# Design review: a nanobody against the SYK SH2 domain

Target, an SH2 domain of rat tyrosine-protein kinase SYK: YFFGNITREEAEDYLVQGGMTDGLYLLRQSRNYLGGFALSVAHNRKAHHYTIERELNGTYAISGGRAHASPADLCHYHSQEPEGLVCLLKKPF

Starting nanobody (VHH): QVQLQESGGGLVQPGGSLRLSCAASGSIDSIWGMGWYRQTPGNQRELVATIFSGGRTNYADSLKGRFTISRENAENTVYLQMNSLKPEDTAIYYCKYARFDEEGNAIDYWGQGTQVTVSS

The site on the target spans helix residues R8 and E12, the A47–Y50 strand, and loop residues L56, I62–R66, E83, G84 and V86. Its chemistry mixes charged side chains, aromatic and aliphatic surface, and glycine-rich backbone.

All structures and binding outcomes here are predictions, with no affinity measurements behind them. Numbering is sequential along each chain rather than by an antibody scheme, and residues belong to the nanobody unless assigned to the target. Each round modifies the running best, initially the starting design, and is compared with it.

## Round 1: W32N/R56Y/A106V

W32N/R56Y/A106V is expected to be a much weaker binder and is dropped. In the starting design, CDR1 residue W32 lies against target Y50, I62, G84 and L85 and hydrogen-bonds to the target's S63 backbone. R56 in CDR2 bonds to the target's E83 backbone, while A106 in CDR3 makes little contact. The variant has no reliable pose. Losing the large ring at 32 is a plausible cause, though not an isolated one.

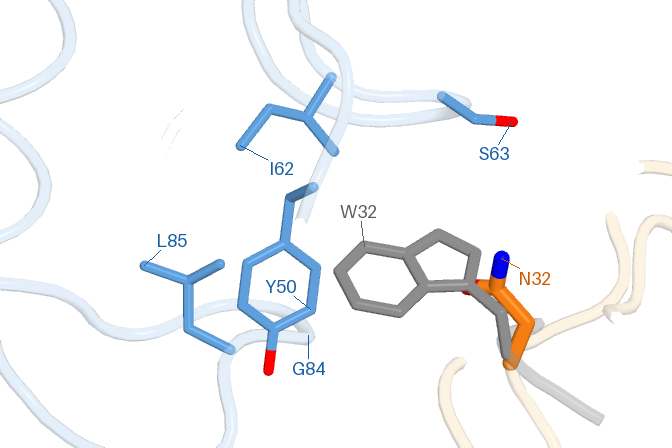
W32N overlaid on the earlier pose, with the old side chain gray, the new one orange, and target Y50, I62, S63, G84 and L85 blue. Each close-up shows one of several predicted models, with close polar atoms joined by dashes; a bond that most other predictions lack is treated as absent in the text.

## Round 2: F52R/N58D/N105D

A much weaker binder is also predicted for F52R/N58D/N105D, so the starting design stays. In CDR2, F52 covers target G64, E83 and G84, and N58 bonds to the target's G64 backbone. In CDR3, N105 bonds to target N32. The variant cannot be placed with confidence, perhaps because two new charges suit the glycine-rich loops poorly.

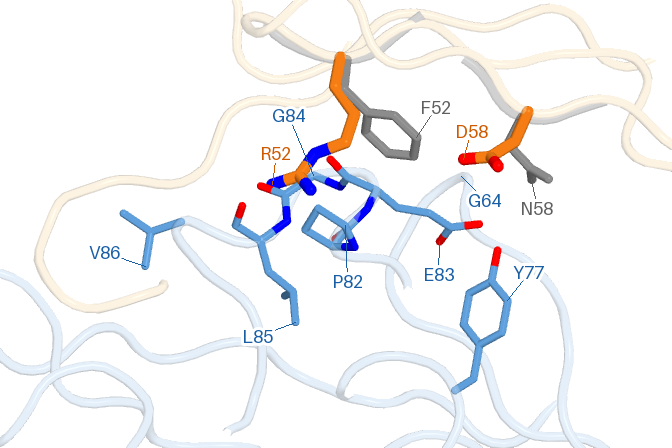
F52R/N58D overlaid on the earlier pose near target G64, E83 and G84.

## Round 3: F52L/D108Q

F52L/D108Q is expected to bind far more weakly and is set aside. No dependable pose emerges. D108 in CDR3 only grazes target S63 beforehand, so suspicion falls on position 52, where leucine keeps the hydrophobic character but lacks a flat face to lay over target G64 and G84.

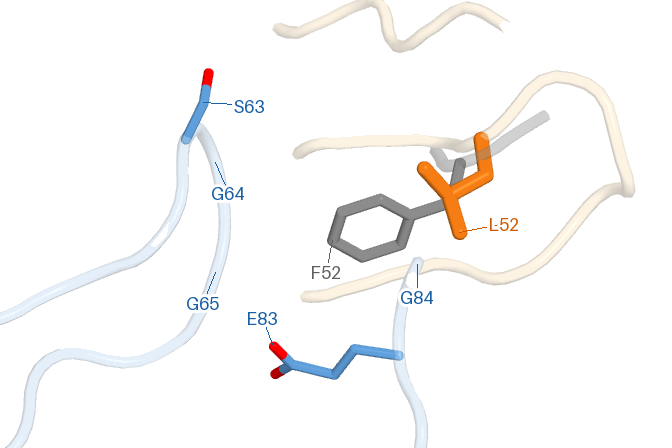
F52L overlaid on the earlier pose near target G64, E83 and G84.

## Round 4: I28T/E102S/A106L

I28T/E102S/A106L is expected to be a stronger binder and becomes the running best. Where A106 hardly reaches the target, L106 rests against target Y50 and forms a backbone-to-backbone hydrogen bond with target H49. Neither T28 nor S102 makes a lasting contact, which suggests that anchoring CDR3 to the strand provides the benefit.

Elsewhere, framework Y37 gains a bond to the target's G64 backbone, and CDR3 residue F100 trades target I62 for H48 and V86. F52 loses its packing with target G64, as does R56 with target E83.

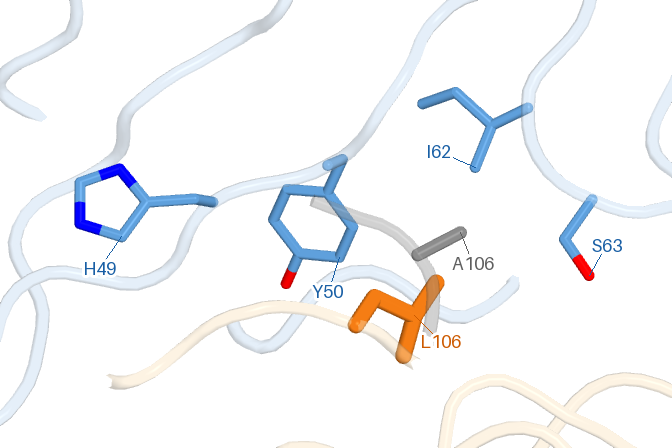
A106L near target H49, Y50, I62 and S63, with the old binder overlaid on the new pose.

## Round 5: K96A/F100L

The prediction for K96A/F100L is a much weaker binder, and it is not kept. These CDR3 changes remove the amine that bonds to target S63 and the ring that meets target H48, Y50 and V86. Either loss could matter, and the variant has no trustworthy pose to inspect.

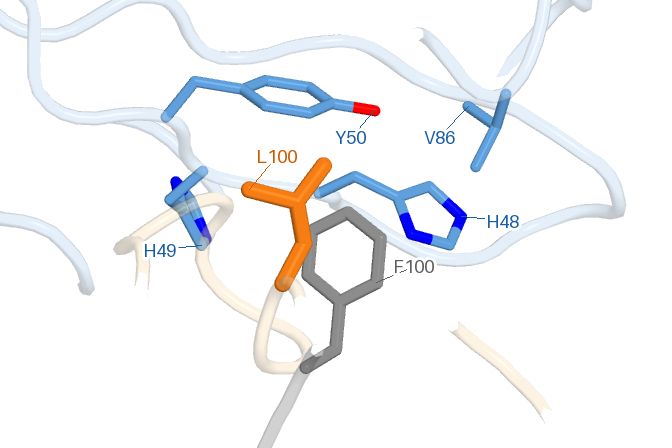
F100L overlaid on the earlier pose near target H48, Y50 and V86.

## Round 6: F52I/F100Y/L106V

With F52I/F100Y/L106V, expected binding is far weaker, and the running best stands. The changes remove the ring on target G65, E83 and G84, add a hydroxyl to the ring beside target V86, and shorten the leucine on target Y50. Three packing sites change at once and no reliable pose results, so the cause stays open.

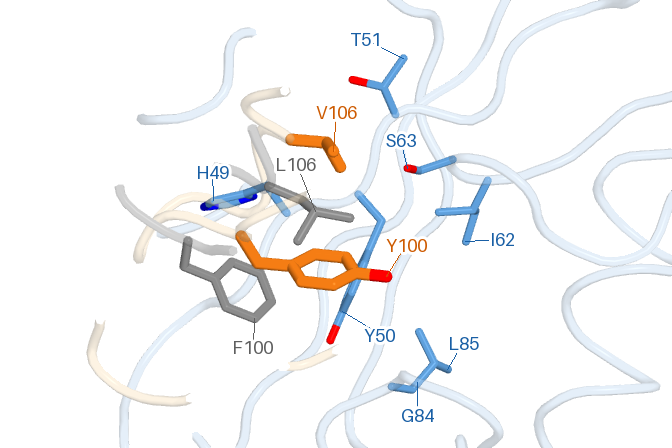
F100Y/L106V overlaid on the earlier pose near target H49, Y50 and I62.

## Round 7: W32Y/N105D

W32Y/N105D gives a predicted stronger binder and is carried forward. Y32 keeps tryptophan's contacts with target Y50 and G84 and its bond to the target's S63 backbone, while packing against target S63 in place of I62 and L85. D105 turns a glancing contact with target R8 into a salt bridge. Both the smaller hydrogen-bonding ring and the complementary charge could help.

Q44, F52 and R56 regain contact with target L56, G64 and E83, respectively. In exchange, F52 leaves target G65, F100 leaves target V86, and G54 loses a backbone bond to target E83.

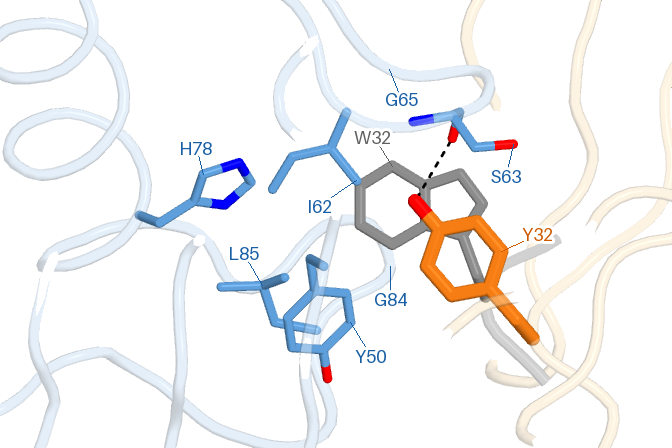
W32Y among target Y50, I62, S63, G84 and L85.

## Round 8: Y32F/K96G/D105N

Y32F/K96G/D105N is expected to be a much weaker binder and is discarded. It removes the hydroxyl and the amine that bond to target S63, along with the charge that pairs with target R8. The variant has no credible pose, possibly reflecting the combined loss of these polar links.

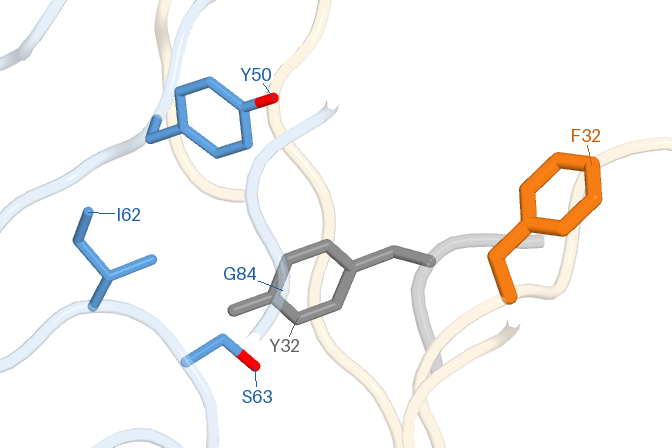
Y32F overlaid on the earlier pose near target Y50, I62, S63 and G84.

## Round 9: I31F/R56S/E103R

A stronger binder is expected from I31F/R56S/E103R, which becomes the running best. S56 gives up arginine's packing and its salt bridge with target E81, and bonds to the target's E83 backbone instead. Position 31 in CDR1 has no stable contact before or after.

In CDR3, R103 still lies against target R8, but a salt bridge becomes a pairing of like charges. That contact does not explain an improvement, and the other changes may be offsetting a cost.

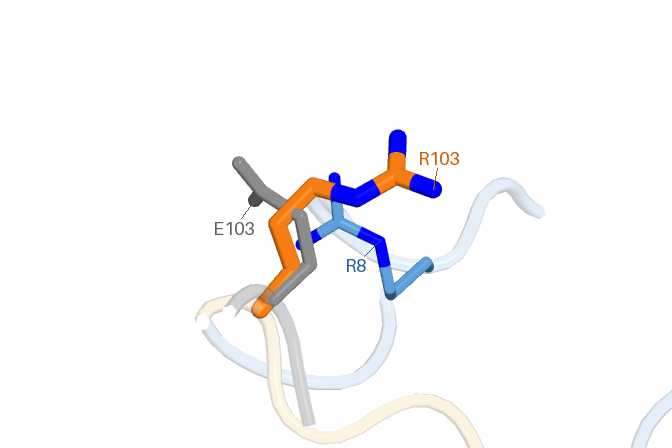
E103R beside target R8.

## Round 10: S56T/K96E/R103S

S56T/K96E/R103S is predicted to bind much more weakly and is dropped. It adds a methyl group beside the bond to target E83, reverses the charge that meets target S63, and shortens the side chain on target R8. No pose is reliable. Glutamate cannot donate a hydrogen bond as lysine does, making K96E a reasonable suspect.

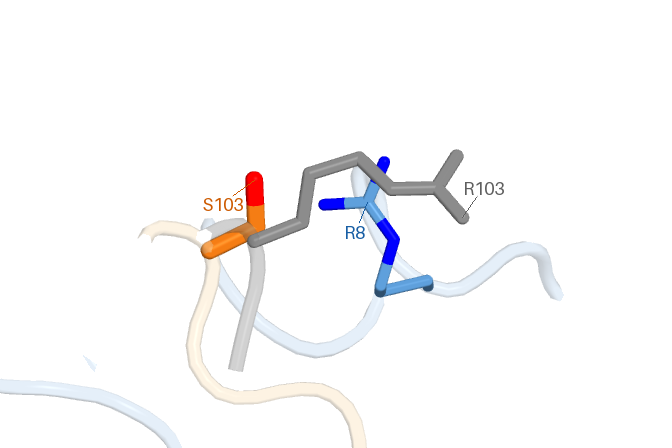
R103S overlaid on the earlier pose beside target R8.

## Round 11: S53R/L106A

For S53R/L106A, the expectation is a much weaker binder, leaving the running best in place. Position 53 in CDR2 makes no persistent contact either way, and A106 retains the backbone bond to target H49. The losses lie elsewhere: Y32 lets go of target S63, and S56 of target E83. The changes may therefore disturb how the loops sit.

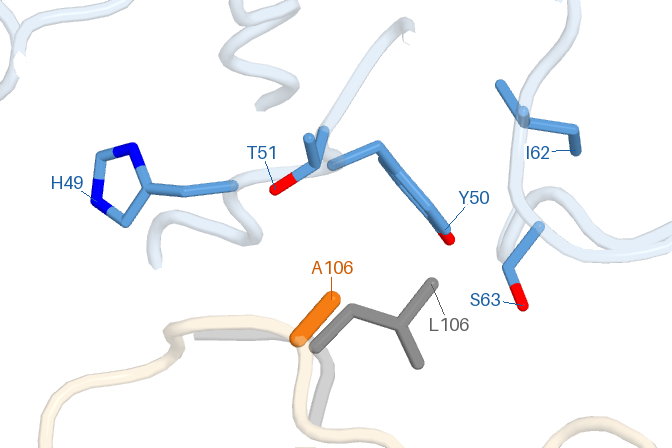
L106A near target H49, Y50, I62 and S63.

## Round 12: S30D/Y32R/R99K

S30D/Y32R/R99K is expected to be a weaker binder and is not adopted. R32 reaches the target's L85 backbone and V86 but abandons tyrosine's contacts with target Y50, S63 and G84. S56 loses its bond to target E83, although L106 gains packing on target Y50. Positions 30 and 99 have no steady contacts, so the missing ring is the likeliest explanation.

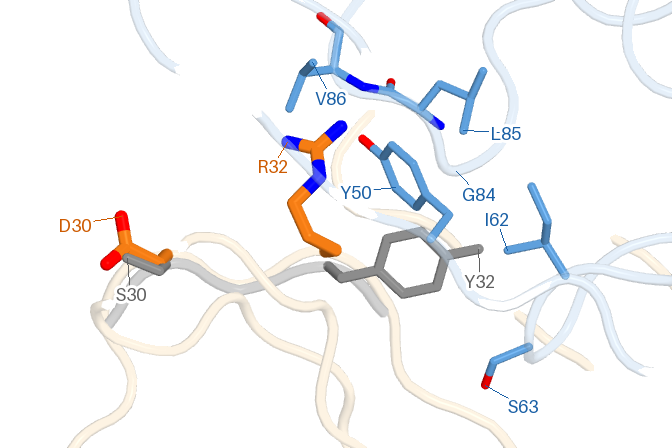
S30D/Y32R with target Y50, S63, G84, L85 and V86.

## Round 13: F52Y/T57S/D108N

Much weaker binding is predicted for F52Y/T57S/D108N, and the running best is retained. Y52 stays on target E83 and G84 and adds bonds to the target's G64 and G65 backbone. N108 preserves a bond to target S63, and S57 loses only a marginal contact with target R66. However, Y32 disengages from target S63 and S56 from target E83, so accommodating the new hydroxyl may cost more than it returns.

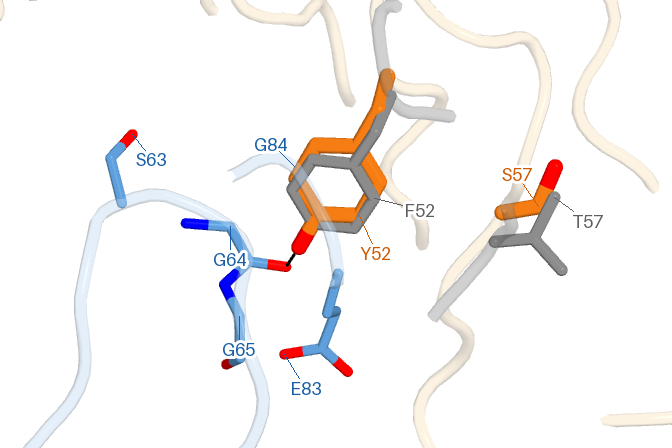
F52Y/T57S near target G64, G65, E83 and G84.

## Round 14: S56G/R103E/L106A

S56G/R103E/L106A is expected to be a far weaker binder and is set aside. E103 restores the salt bridge with target R8, and A106 keeps its backbone bond to target H49. But G56 no longer bonds to target E83, and Y32 loses target S63 and G84. The favorable charge pair apparently cannot make up for the accompanying losses.

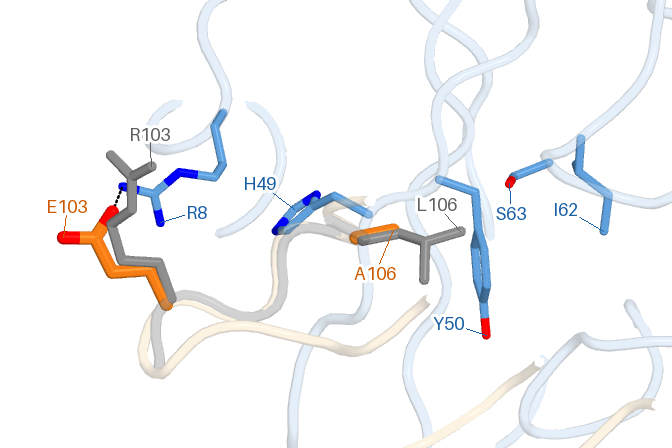
R103E/L106A with target R8, H49 and Y50.

## Round 15: Y32F/T50I/R103F

Y32F/T50I/R103F yields a much weaker predicted binder and is not kept. All three side chains keep their packing partners, but without hydroxyls F32 and I50 lose their bonds to the target backbone at S63 and G64. S56 also loses target E83, and N58 loses target R66. Packing alone seems insufficient here, though no single change is isolated.

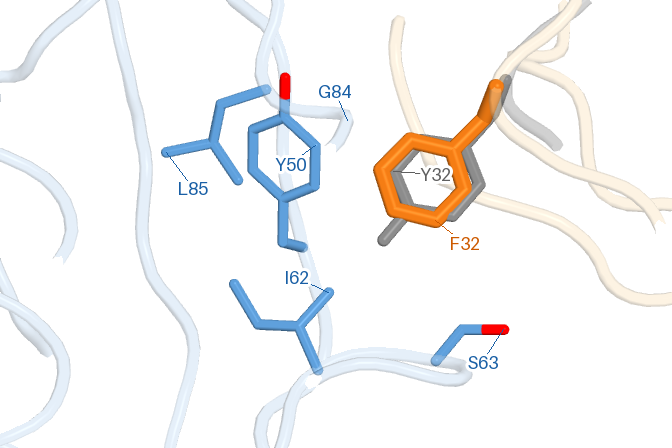
Y32F among target Y50, I62, S63, G84 and L85.

## Round 16: K96R/D108P

A weaker binder is expected from K96R/D108P, so neither change is retained. Both original residues hydrogen-bond to target S63. R96 still does, whereas P108 loses contact. That missing bond, or proline's constraint on the CDR3 backbone, may account for the decline.

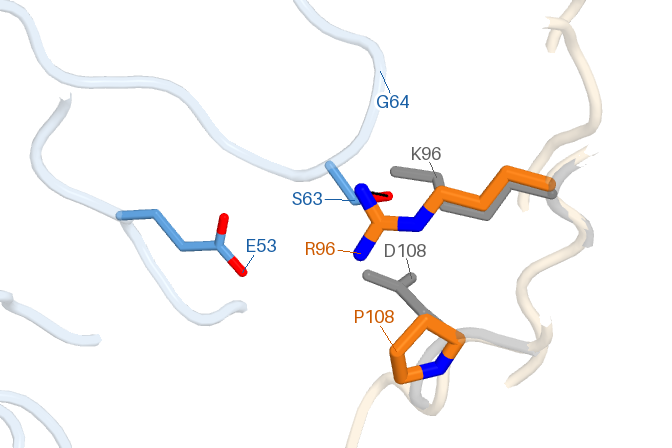
K96R/D108P near target E53, S63 and G64.

## Round 17: N58L/D105P/D108E

N58L/D105P/D108E is expected to bind much more weakly and is discarded. L58 touches target G65 and R66 but cannot make asparagine's bonds to the target's G64 and G65 backbone. P105 replaces the salt bridge to target R8 with simple packing. E108 still bonds to target S63 but brings its charge near target E53. Each change has a plausible cost, and L47 and R103 also lose their packing on target G64 and R8, respectively.

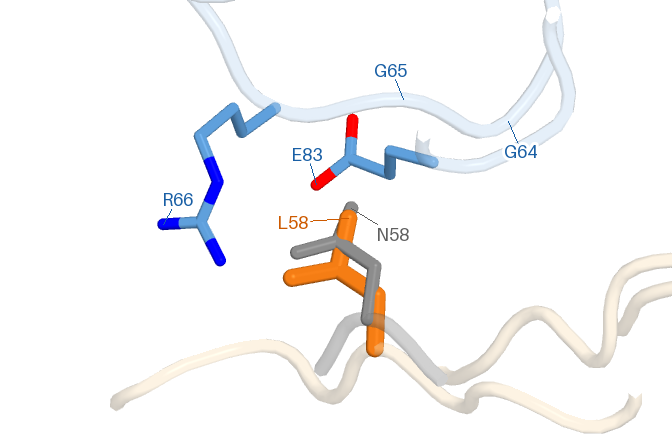
N58L near target G64, G65 and R66.

## Round 18: T50V/R103K

T50V/R103K is expected to bind about as well as the running best, which stays unchanged. V50 in CDR2 keeps the packing on target G64 without threonine's hydrogen bond, and K103, like arginine, holds a positive charge against target R8. Unless the two effects cancel, the hydroxyl at 50 is dispensable, which suggests that its loss is not the main problem in round 15.

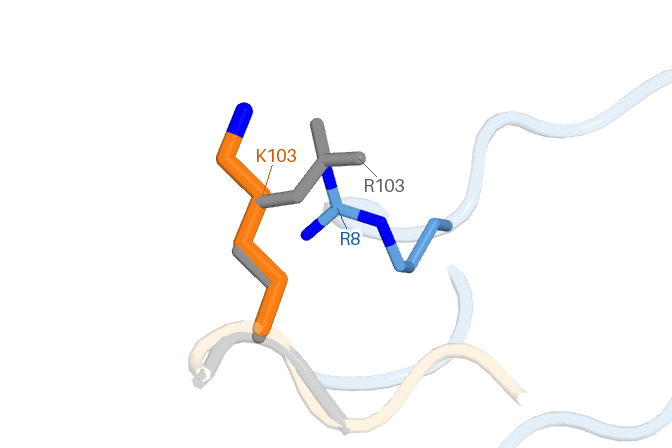
R103K beside target R8.

## Round 19: S56K/G104Q/D105N

The prediction for S56K/G104Q/D105N is a much weaker binder, and it is dropped. K56 exchanges the bond to the target's E83 backbone for a salt bridge with target E81. Q104 keeps glycine's backbone bond to target H49 and adds contact with target H48, while N105 loses the salt bridge to target R8. The changes at 56 and 105 roughly reverse contacts gained in rounds 9 and 7, and are the likelier causes.

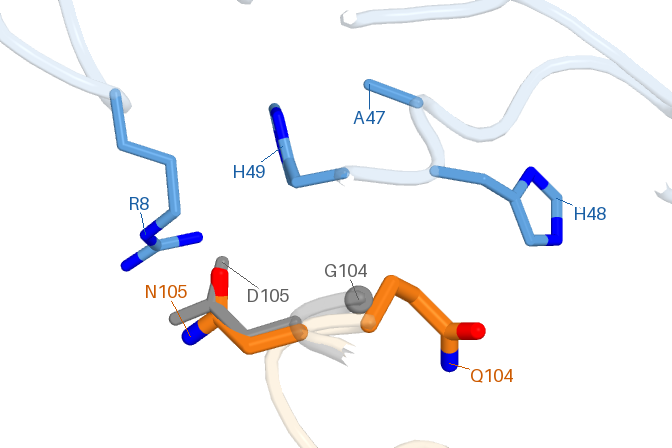
G104Q/D105N near target R8, A47, H48 and H49.

## The resulting design

The overall best comes from round 9: QVQLQESGGGLVQPGGSLRLSCAASGSTDSFYGMGWYRQTPGNQRELVATIFSGGSTNYADSLKGRFTISRENAENTVYLQMNSLKPEDTAIYYCKYARFDSRGDLIDYWGQGTQVTVSS

It carries I28T/I31F/W32Y/R56S/E102S/E103R/N105D/A106L and is expected to be a much stronger binder than the starting design, with a confidently modelled interface.

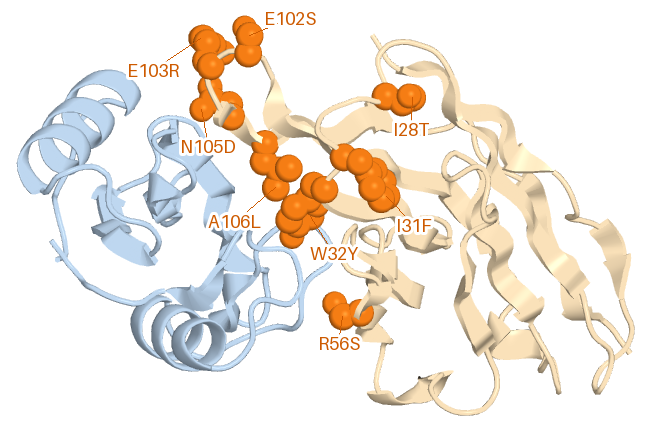
The whole final complex, with the target pale blue, the binder pale orange and side chains that differ from the start as orange spheres.

## What this target wants

Every round combines changes, so preferences at single positions are inferences. At the core, the predictions favor aromatic packing combined with hydrogen bonds to the target's loop backbone. Position 32 suits a ring with a donor, such as tyrosine, that covers target Y50 and G84 and bonds to target S63. Phenylalanine is favored at 52, over target G64, E83 and G84, and at 100, against target H48, Y50 and V86.

Around these rings, the predictions favor polar side chains: S56 for the target's E83 backbone, Y37 and N58 for the target's G64–G65 backbone, and K96 and D108 for target S63. CDR3 does best with the backbone of 104 and 106 paired to target H49, leucine at 106, and aspartate at 105 facing target R8. Position 50 appears to accept threonine or valine, and 103 arginine or lysine.

The changes to avoid are those that remove the core rings, shrink L106, strip the positive side chain from 96 or neutralize D105. A new hydrogen bond or salt bridge also deserves caution if it displaces existing ones: every variant that loses both the bond from 32 to target S63 and the bond from 56 to target E83 is expected to be a weaker binder, whatever it gains elsewhere.